How does a small helical protein grip a surface where greasy side chains lie next to charged ones? Leucines, isoleucines and a phenylalanine offered nonpolar contact at this site, while nearby arginines and glutamates would be costly to strip of water unless given polar partners. The target was an archaeal molybdopterin synthase sulfur carrier subunit.

Target sequence: MDFQVHCESAVSGPDRSERRAIIVRVLFFGPLAESLGERQVEIPLEFGTTIAQLIERLGLDDFVSGGLRVAIDGNLVNEFDSAIKDSSELAFLPPVSGG

Starting minibinder, 89 residues: SPARFYIRFFARLFKKDPEVFEAAVKAIGSGTDEEAIKELPAEVAKLIVDEFEAVLESDPNLEASFQSSNSKYEKRQYSFYKSLKKLLQ

Predicted structure:
């Protein structure tokens, strides 16, 4: 790879290419995985994308309101307005029974 | 479904050209801005349209899904695509 971290045609204003996008692994479980035909995917996102924005973009707002749960790196989250970190793993988990 | 489209379209775009991916994400995220669309080079707009259409062809239910969608984000995606396609004609 490059150079003091860069180029491919890029200049050494260095690591800017890594900051343009983050890559996030998203896991789908249960009926959601079956409906989508995907159990996990790697998704590029713009730096600064929030969990709420990702939920909206994936069309999952109503599912989350209906009890679908979100976890990052194995930890359930209750706040969706924070930025997703590069290389995070987000899981969309089915609601608990009786929920 | 919105998730299937989003995952396929942006992943394809990113793999083809990360700069085009960023332009598309920015334009869709800020709403469909006709001035921003007109500023895109024709080859960038064509790549976006071609990848959008490739995903639609891979799943024929997706375009109908856009037409019946209540999602503001999905409406912005489809509107962006239609505007670019019109511009390229």
């Amino acid at each position: 790879m490059d150079f003091q971290v860069h180029c491919e045609s890029a200049v050494s204003g260095p690591d800017r290419s890594e900051r343009r996008a983050i890559i996030v692994r998203v896991l789908f479980f249960g009926p959601l995985a079956e409906s989508l035909g995907e159990r996990q995917v790697e998704i590029p996102l713009e730096f600064g994308t929030t969990i709420a924005q990702l939920i909206e973009r994936l069309g999952l707002d109503d599912f989350v309101s209906g009890g679908l749960r979100v976890a990052i790196d194995g930890n359930l989250v209750n706040e969706f307005d924070s930025a997703i970190k590069d290389s995070s793993e987000l899981a969309f988990l089915p609601p608990v029974s009786g929920g | 479904s919105p998730a299937r489209f989003y995952i396929r379209f942006f992943a394809r775009l990113f793999k083809k050209d990360p700069e085009v991916f960023e332009a598309a994400v920015k334009a869709i995220g800020s709403g469909t801005d006709e001035e921003a669309i007109k500023e895109l080079p024709a080859e960038v707009a064509k790549l976006i349209v071609d990848e959008f259409e490739a995903v639609l062809e891979s799943d024929p239910n997706l375009e109908a899904s856009f037409q019946s969608s209540n999602s503001k984000y999905e409406k912005r995606q489809y509107s962006f695509y239609k505007s670019l396609k019109k511009l390229l004609q």

All structures and outcomes here came from a structural model, as plausible predictions that no experiment has verified.

At the start, the binder's first helix laid Ala3, Tyr6, Ile7 and Phe14 across the target's nonpolar patch, with its second and sixth helices supplying further contacts. Each mutant was compared with the baseline, the best design up to that point. Mutated positions always belong to the binder.

The first mutant combined Val25 to His with Tyr73 to Gln, and its predicted binding was far weaker than the baseline's. Val25, in the second helix, had rested against the target's Glu46, and Tyr73, in the sixth, against its Glu56 and Arg57. The model could no longer place the binder reliably, and this mutant alone could not divide the blame.

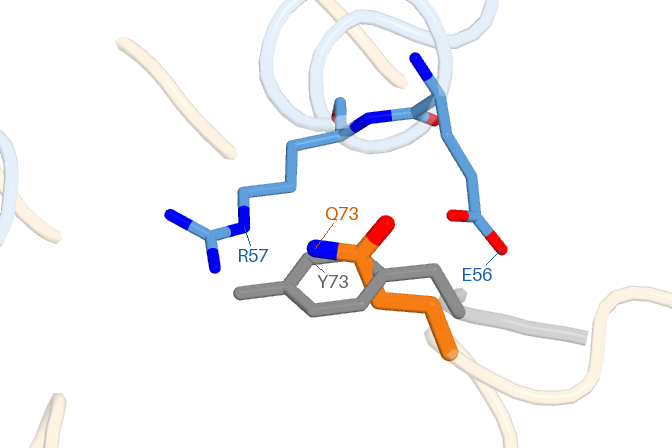
Tyr73 to Gln beside the target's Glu56 and Arg57, with the old side chain gray, the new one orange and target residues blue. In every panel, a dashed line is a polar contact in that particular model; the description keeps to bonds found in a majority of the models.

For Glu22 to Val, predicted affinity was flat. This second-helix glutamate had formed a salt bridge with the target's Arg20, whereas valine kept only nonpolar contact with it. Exposed salt bridges compete with water, which may explain why the loss mattered little.

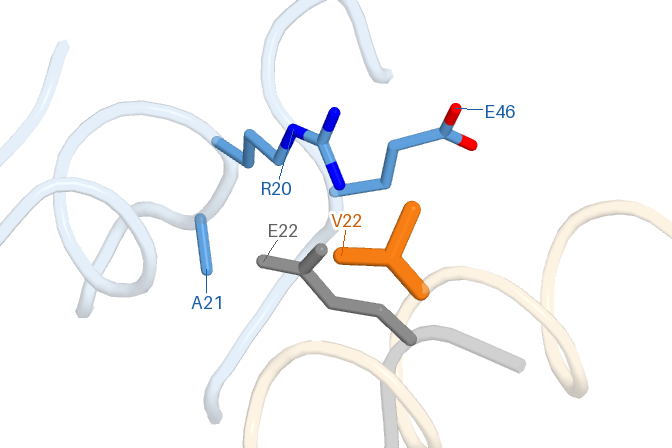
Glu22 to Val near the target's Arg20, Ala21 and Glu46.

There was reason to expect that Phe21 to Met would weaken binding greatly. The ring had sat against the target's Pro44 and Leu45, and without it no dependable arrangement emerged. Methionine is also nonpolar, but its flexible chain probably replaced a broad, rigid face poorly.

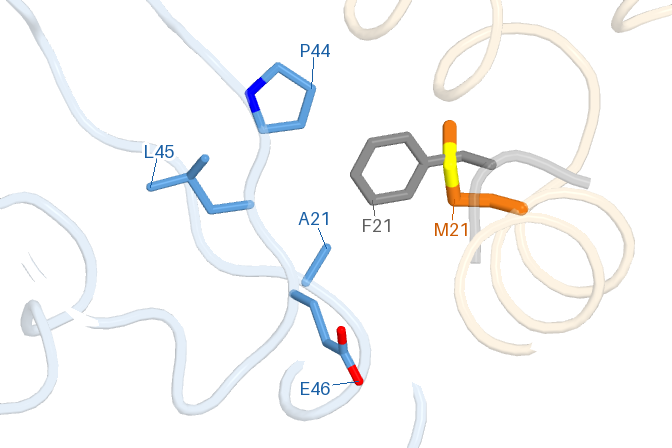
Phe21 to Met, overlaid on the baseline pose near the target's Pro44 and Leu45.

With Tyr73 to Val, computed binding held steady. Valine only grazed the target's Glu56 and Arg57, while the binder's Phe21 gained contact with the target's Ala21, and its Lys26 with the target's Glu46. Those gains may have offset the missing ring. The baseline was unchanged.

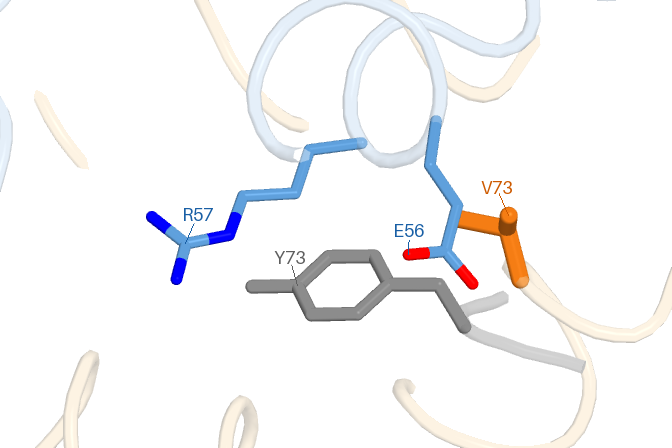
Tyr73 to Val beside the target's Glu56 and Arg57.

Under Ala3 to Lys together with Tyr73 to Phe, the modelled interface became much weaker. Ala3 had nestled against the target's Leu36 and Leu58, with a backbone hydrogen bond to the latter. The mutant's placement was uncertain. A long, charged side chain may suit that spot badly, but neither mutation was isolated.

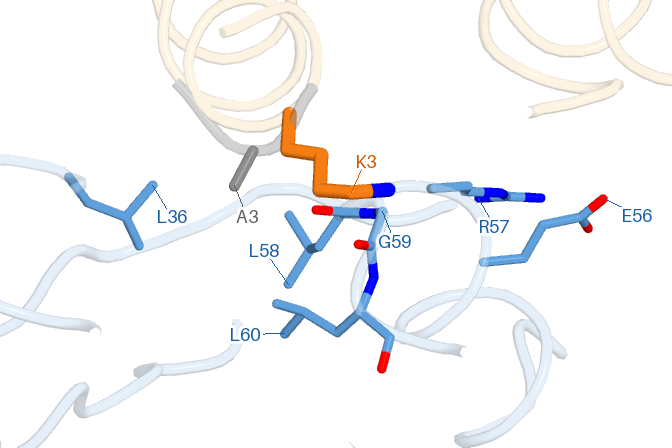
Ala3 to Lys, overlaid on the baseline pose near the target's Leu36 and Leu58.

When Phe14 to Met was paired with Tyr73 to Phe, the hold on the target was expected to weaken. Phe14, in the first helix, had covered the target's Ala21, Ile23 and Pro44. No trustworthy complex resulted, and either the lost ring at 14 or the lost hydroxyl at 73 could have contributed.

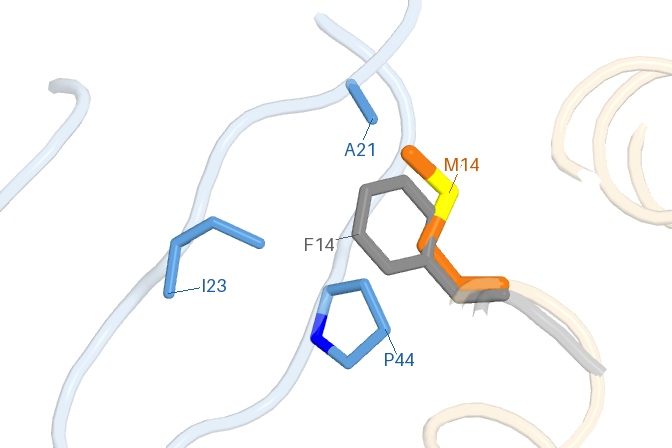
Phe14 to Met, overlaid on the baseline pose near the target's Ala21, Ile23 and Pro44.

The mutant carrying Ala3 to Gln and Glu22 to Tyr was predicted to bind more weakly than the baseline. Gln3 reached the target's Leu60 and hydrogen-bonded to its Leu58 backbone, while Tyr22 traded the salt bridge for contact with the target's Arg20, Ala21 and Glu46. However, the binder's Pro2 left the target's Gly59, its Arg4 shifted, and its Tyr6 lost a hydrogen bond to the target's Arg57. The added bulk may have unseated the first helix.

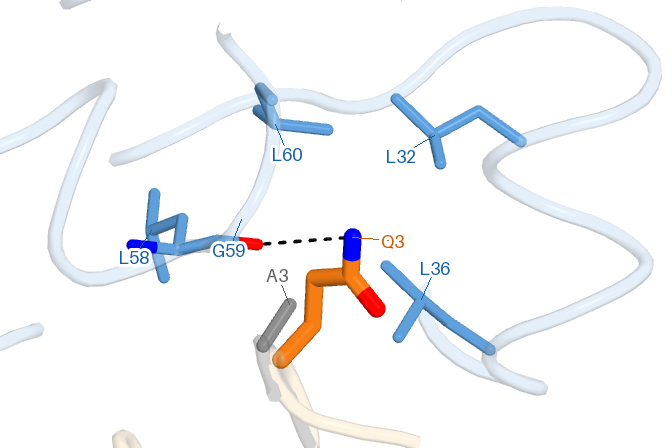
Ala3 to Gln near the target's Leu36, Leu58 and Leu60.

For Tyr6 to Glu, predicted affinity went down. Tyrosine had lain against the target's Ile43, Leu45 and Leu58 while hydrogen-bonding to its Arg57. With glutamate, the binding geometry was unresolved. A carboxylate might pair with arginine, but it probably fitted poorly among the nonpolar neighbours.

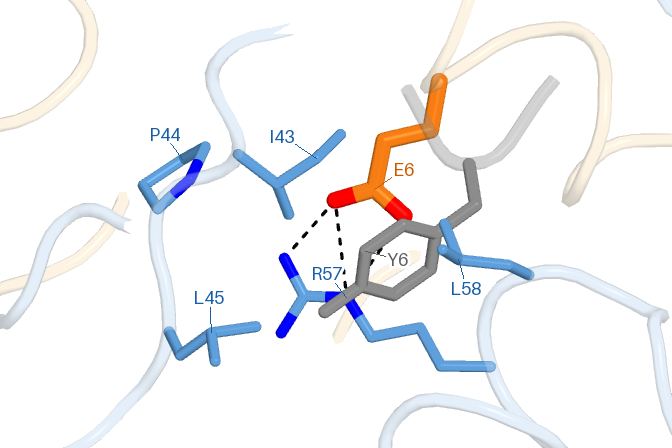
Tyr6 to Glu near the target's Ile43, Leu45, Arg57 and Leu58.

Tyr73 to Gln, now alone, could be expected to weaken binding. The contacts with the target's Glu56 and Arg57 gave way to an uncertain placement. Since valine had been tolerated, nonpolar character may have mattered more here than a ring. This mutation could also explain at least part of the first mutant's decline.

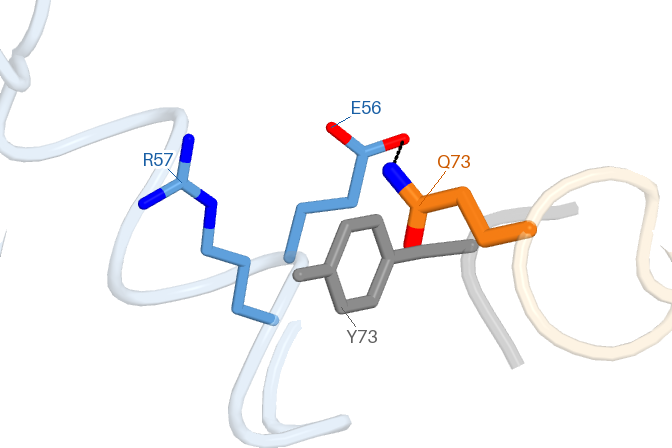
Tyr73 to Gln beside the target's Glu56 and Arg57.

With Val25 to Ser, computed binding improved greatly over the baseline. Valine had merely leaned on the target's Glu46, whereas serine kept that contact and added a hydrogen bond. A small hydroxyl plausibly made a better neighbour for the carboxylate than methyl groups did. This mutant became the baseline.

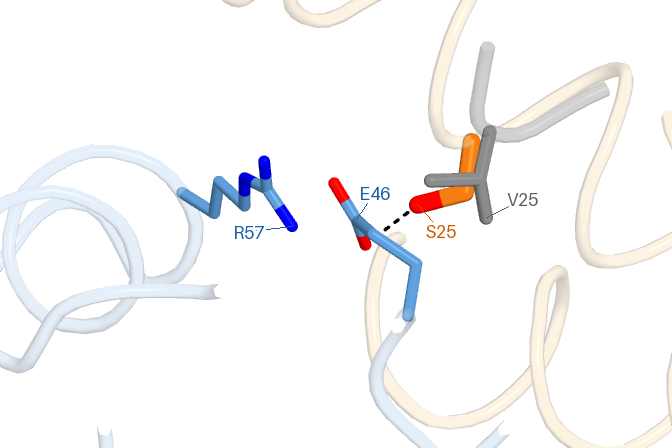
Val25 to Ser near the target's Glu46 and Arg57.

Under Tyr6 to Phe, the interface was predicted to become far weaker. Tyrosine had touched the target's Ile43 and Leu45 and hydrogen-bonded to its Arg57. Phenylalanine found no consistent partner, and the binder sat differently, suggesting that the hydroxyl had helped to orient it.

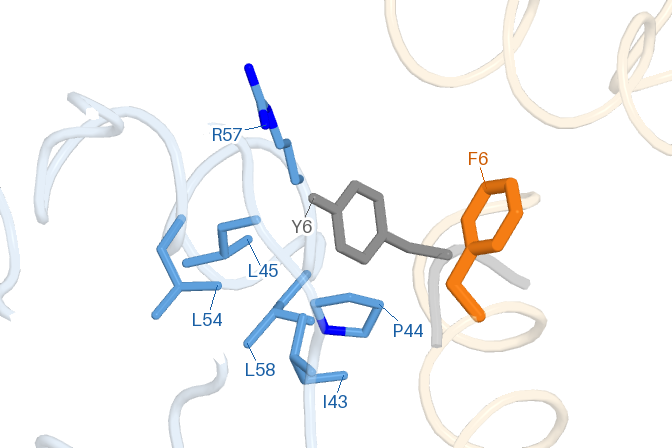
Tyr6 to Phe near the target's Ile43, Leu45 and Arg57.

When Phe21 to Gly and Tyr73 to Phe were applied together, modelled binding weakened sharply, with no credible docking. Glycine removed the ring that had met the target's Ala21, Pro44 and Leu45, and it also tends to destabilize helices. This agreed with the methionine result at 21, although the change at 73 confounded it.

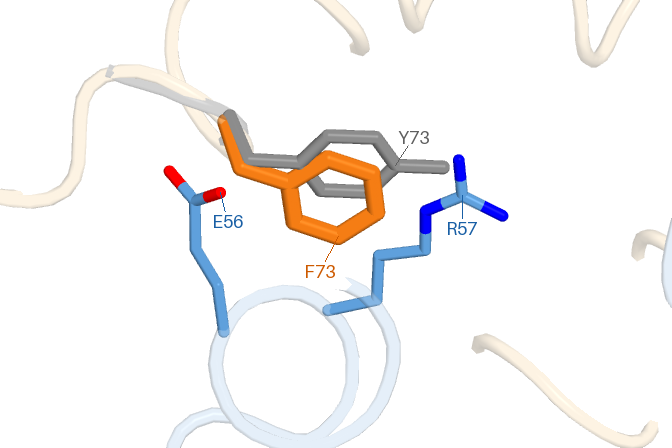
Tyr73 to Phe, overlaid on the baseline pose beside the target's Glu56 and Arg57.

Glu22 to Val was assessed again, now alongside Ser25, and its predicted binding was stronger than the baseline's. In this background Glu22 had no salt bridge and only brushed the target's Arg19, Arg20 and Glu46. Valine settled against the target's Arg20 and Ala21, apparently gaining contact with little to give up. It was carried forward.

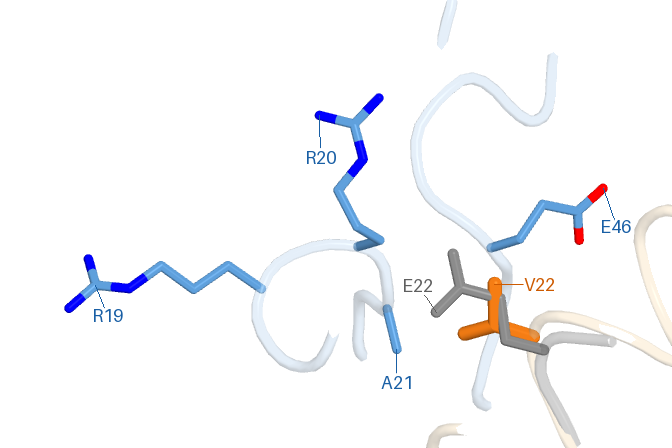
Glu22 to Val near the target's Arg19, Arg20, Ala21 and Glu46.

For Tyr6 to Phe on this new baseline, predicted affinity fell. The ring stayed against the target's Arg57 and Leu58 and reached its Ile43 and Leu54, but the hydrogen bond to Arg57 vanished. The extra nonpolar contact seemingly did not repay that loss.

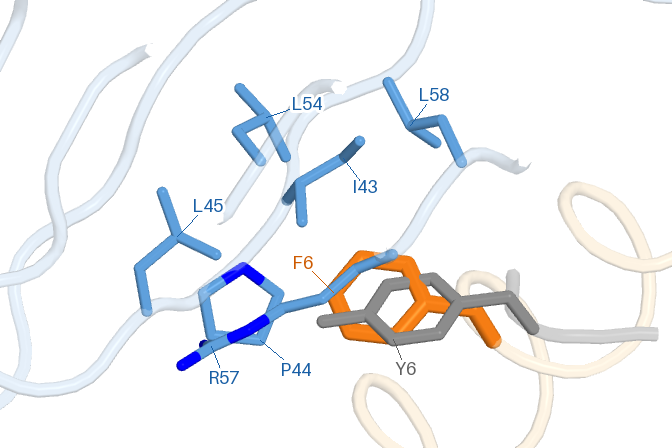
Tyr6 to Phe near the target's Ile43, Leu54, Arg57 and Leu58.

There were grounds to expect stronger binding from Phe10 to Trp combined with Gly29 to Glu. In the first helix, Trp10 only skimmed the target's Pro44, as phenylalanine had. In the second, Glu29 made a salt bridge to the target's Arg57 and a hydrogen bond to its Gln53, where glycine had offered almost nothing. The binder's Tyr73 gained a backbone hydrogen bond to the target's Glu56, while its Arg76 lost a salt bridge there. The contacts pointed toward Glu29, but neither mutation was tested alone. Both entered the baseline.

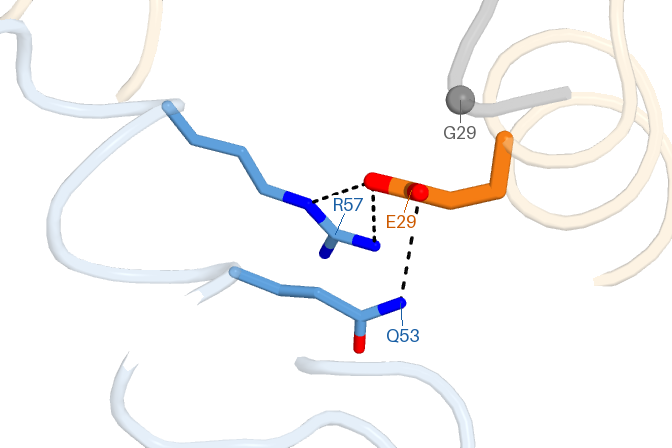
Gly29 to Glu beside the target's Gln53 and Arg57.

With Ser58 to Thr, computed binding stayed level. Neither side chain at this fourth-helix position engaged the target consistently, so little change was unsurprising.

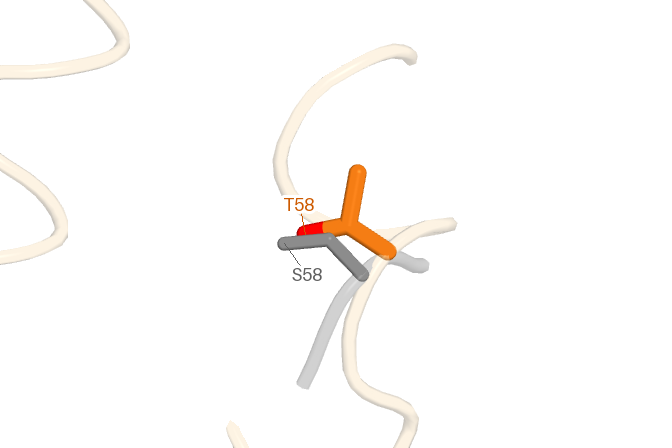
Ser58 to Thr, with no target residue close enough to draw.

Under Lys72 to Ser, the modelled interface became neither stronger nor weaker. Both residues, in the sixth helix, only grazed the target's Glu56. The binder's Arg76 regained its salt bridge and its Lys26 hydrogen-bonded to the target's Glu18 backbone, without evident benefit.

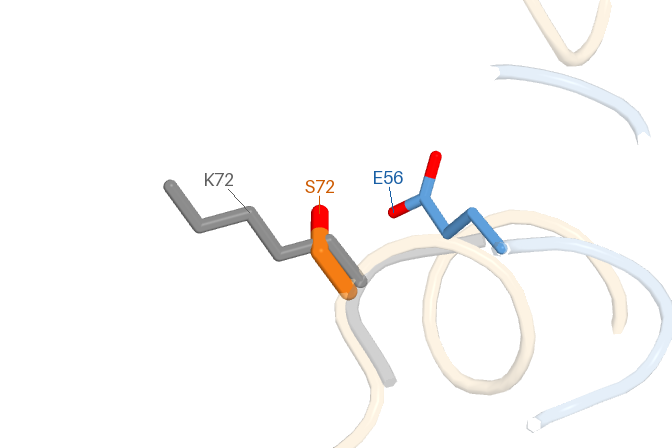
Lys72 to Ser near the target's Glu56.

When Tyr6 to Phe was joined by Ser71 to Asn, binding was expected to persist about unchanged. Phe6 lost the hydrogen bond to the target's Arg57 and exchanged its Leu58 for Ile43 and Leu45. Asn71, in a loop, hydrogen-bonded to the target's Glu56 backbone, which serine had scarcely reached. The binder's Lys26 left the target's Glu46. The new bond may have compensated, though the background had also changed. Neither mutation was kept.

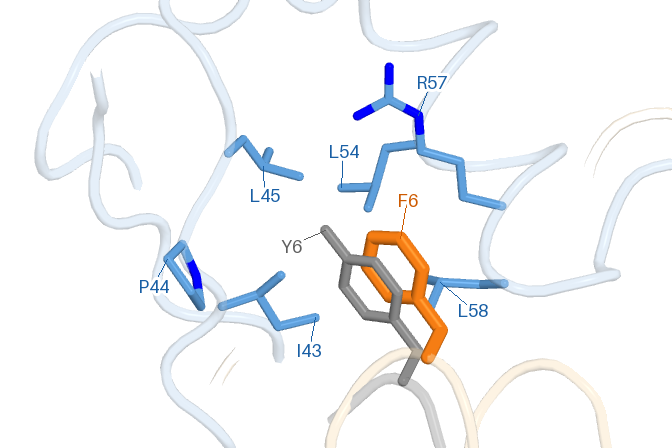
Tyr6 to Phe near the target's Ile43, Leu45, Arg57 and Leu58.

The mutant with Phe14 to Tyr and Lys26 to Ile had predicted binding on par with the baseline. Tyr14 kept the target's Ile23 and Pro44 and added its Ala21. Ile26, in the second helix, removed a positive charge near the target's Arg20 but gave up contact with its Glu46. Gains and losses may have cancelled, and the baseline stood.

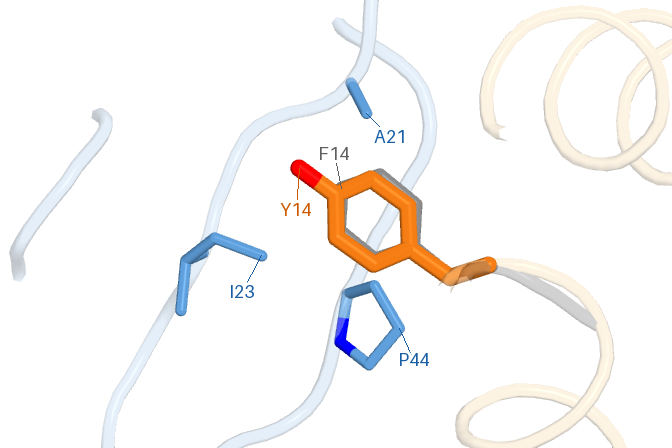
Phe14 to Tyr near the target's Ala21, Ile23 and Pro44.

The best design therefore carried Phe10 to Trp, Glu22 to Val, Val25 to Ser and Gly29 to Glu. Its interface was modelled confidently, and it was predicted to bind far better than the starting design.

Final sequence: SPARFYIRFWARLFKKDPEVFVAASKAIESGTDEEAIKELPAEVAKLIVDEFEAVLESDPNLEASFQSSNSKYEKRQYSFYKSLKKLLQ

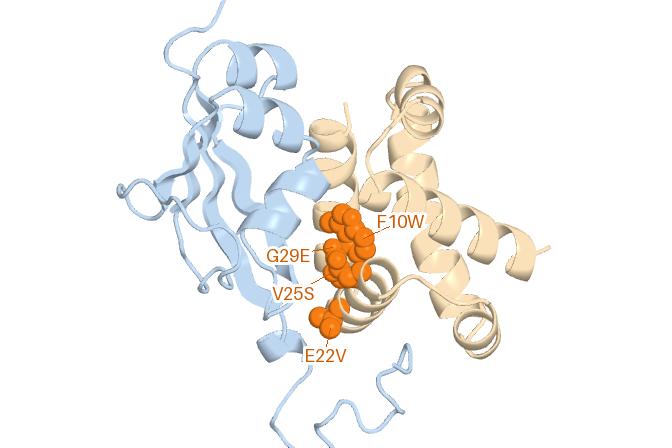
The final complex, with the target pale blue, the binder pale orange and side chains that differ from the start as orange spheres.

Overall, the predictions favored a nonpolar core with well-placed polar partners at its rim. The binder's Ile7, never varied, lay against the target's Phe28, Val41, Ile43 and Leu58. Around it they favored phenylalanine at 21, an aromatic ring at 14 and small alanine at 3, although the evidence for the latter two came only from double mutants. Tyrosine was preferred at 6, where it offered the target's Arg57 both a ring and a hydroxyl.

At the rim, the predictions favored serine at 25 beside the target's Glu46, though its hydrogen bond was not evident in the final model. They also favored valine at 22 once that serine was present, and glutamate at 29 facing the target's Gln53 and Arg57, tested only with Trp10. Position 73 accepted tyrosine or valine. The changes they argued against were glutamate at 6, removing that position's hydroxyl on its own, losing the ring at 21 and glutamine at 73.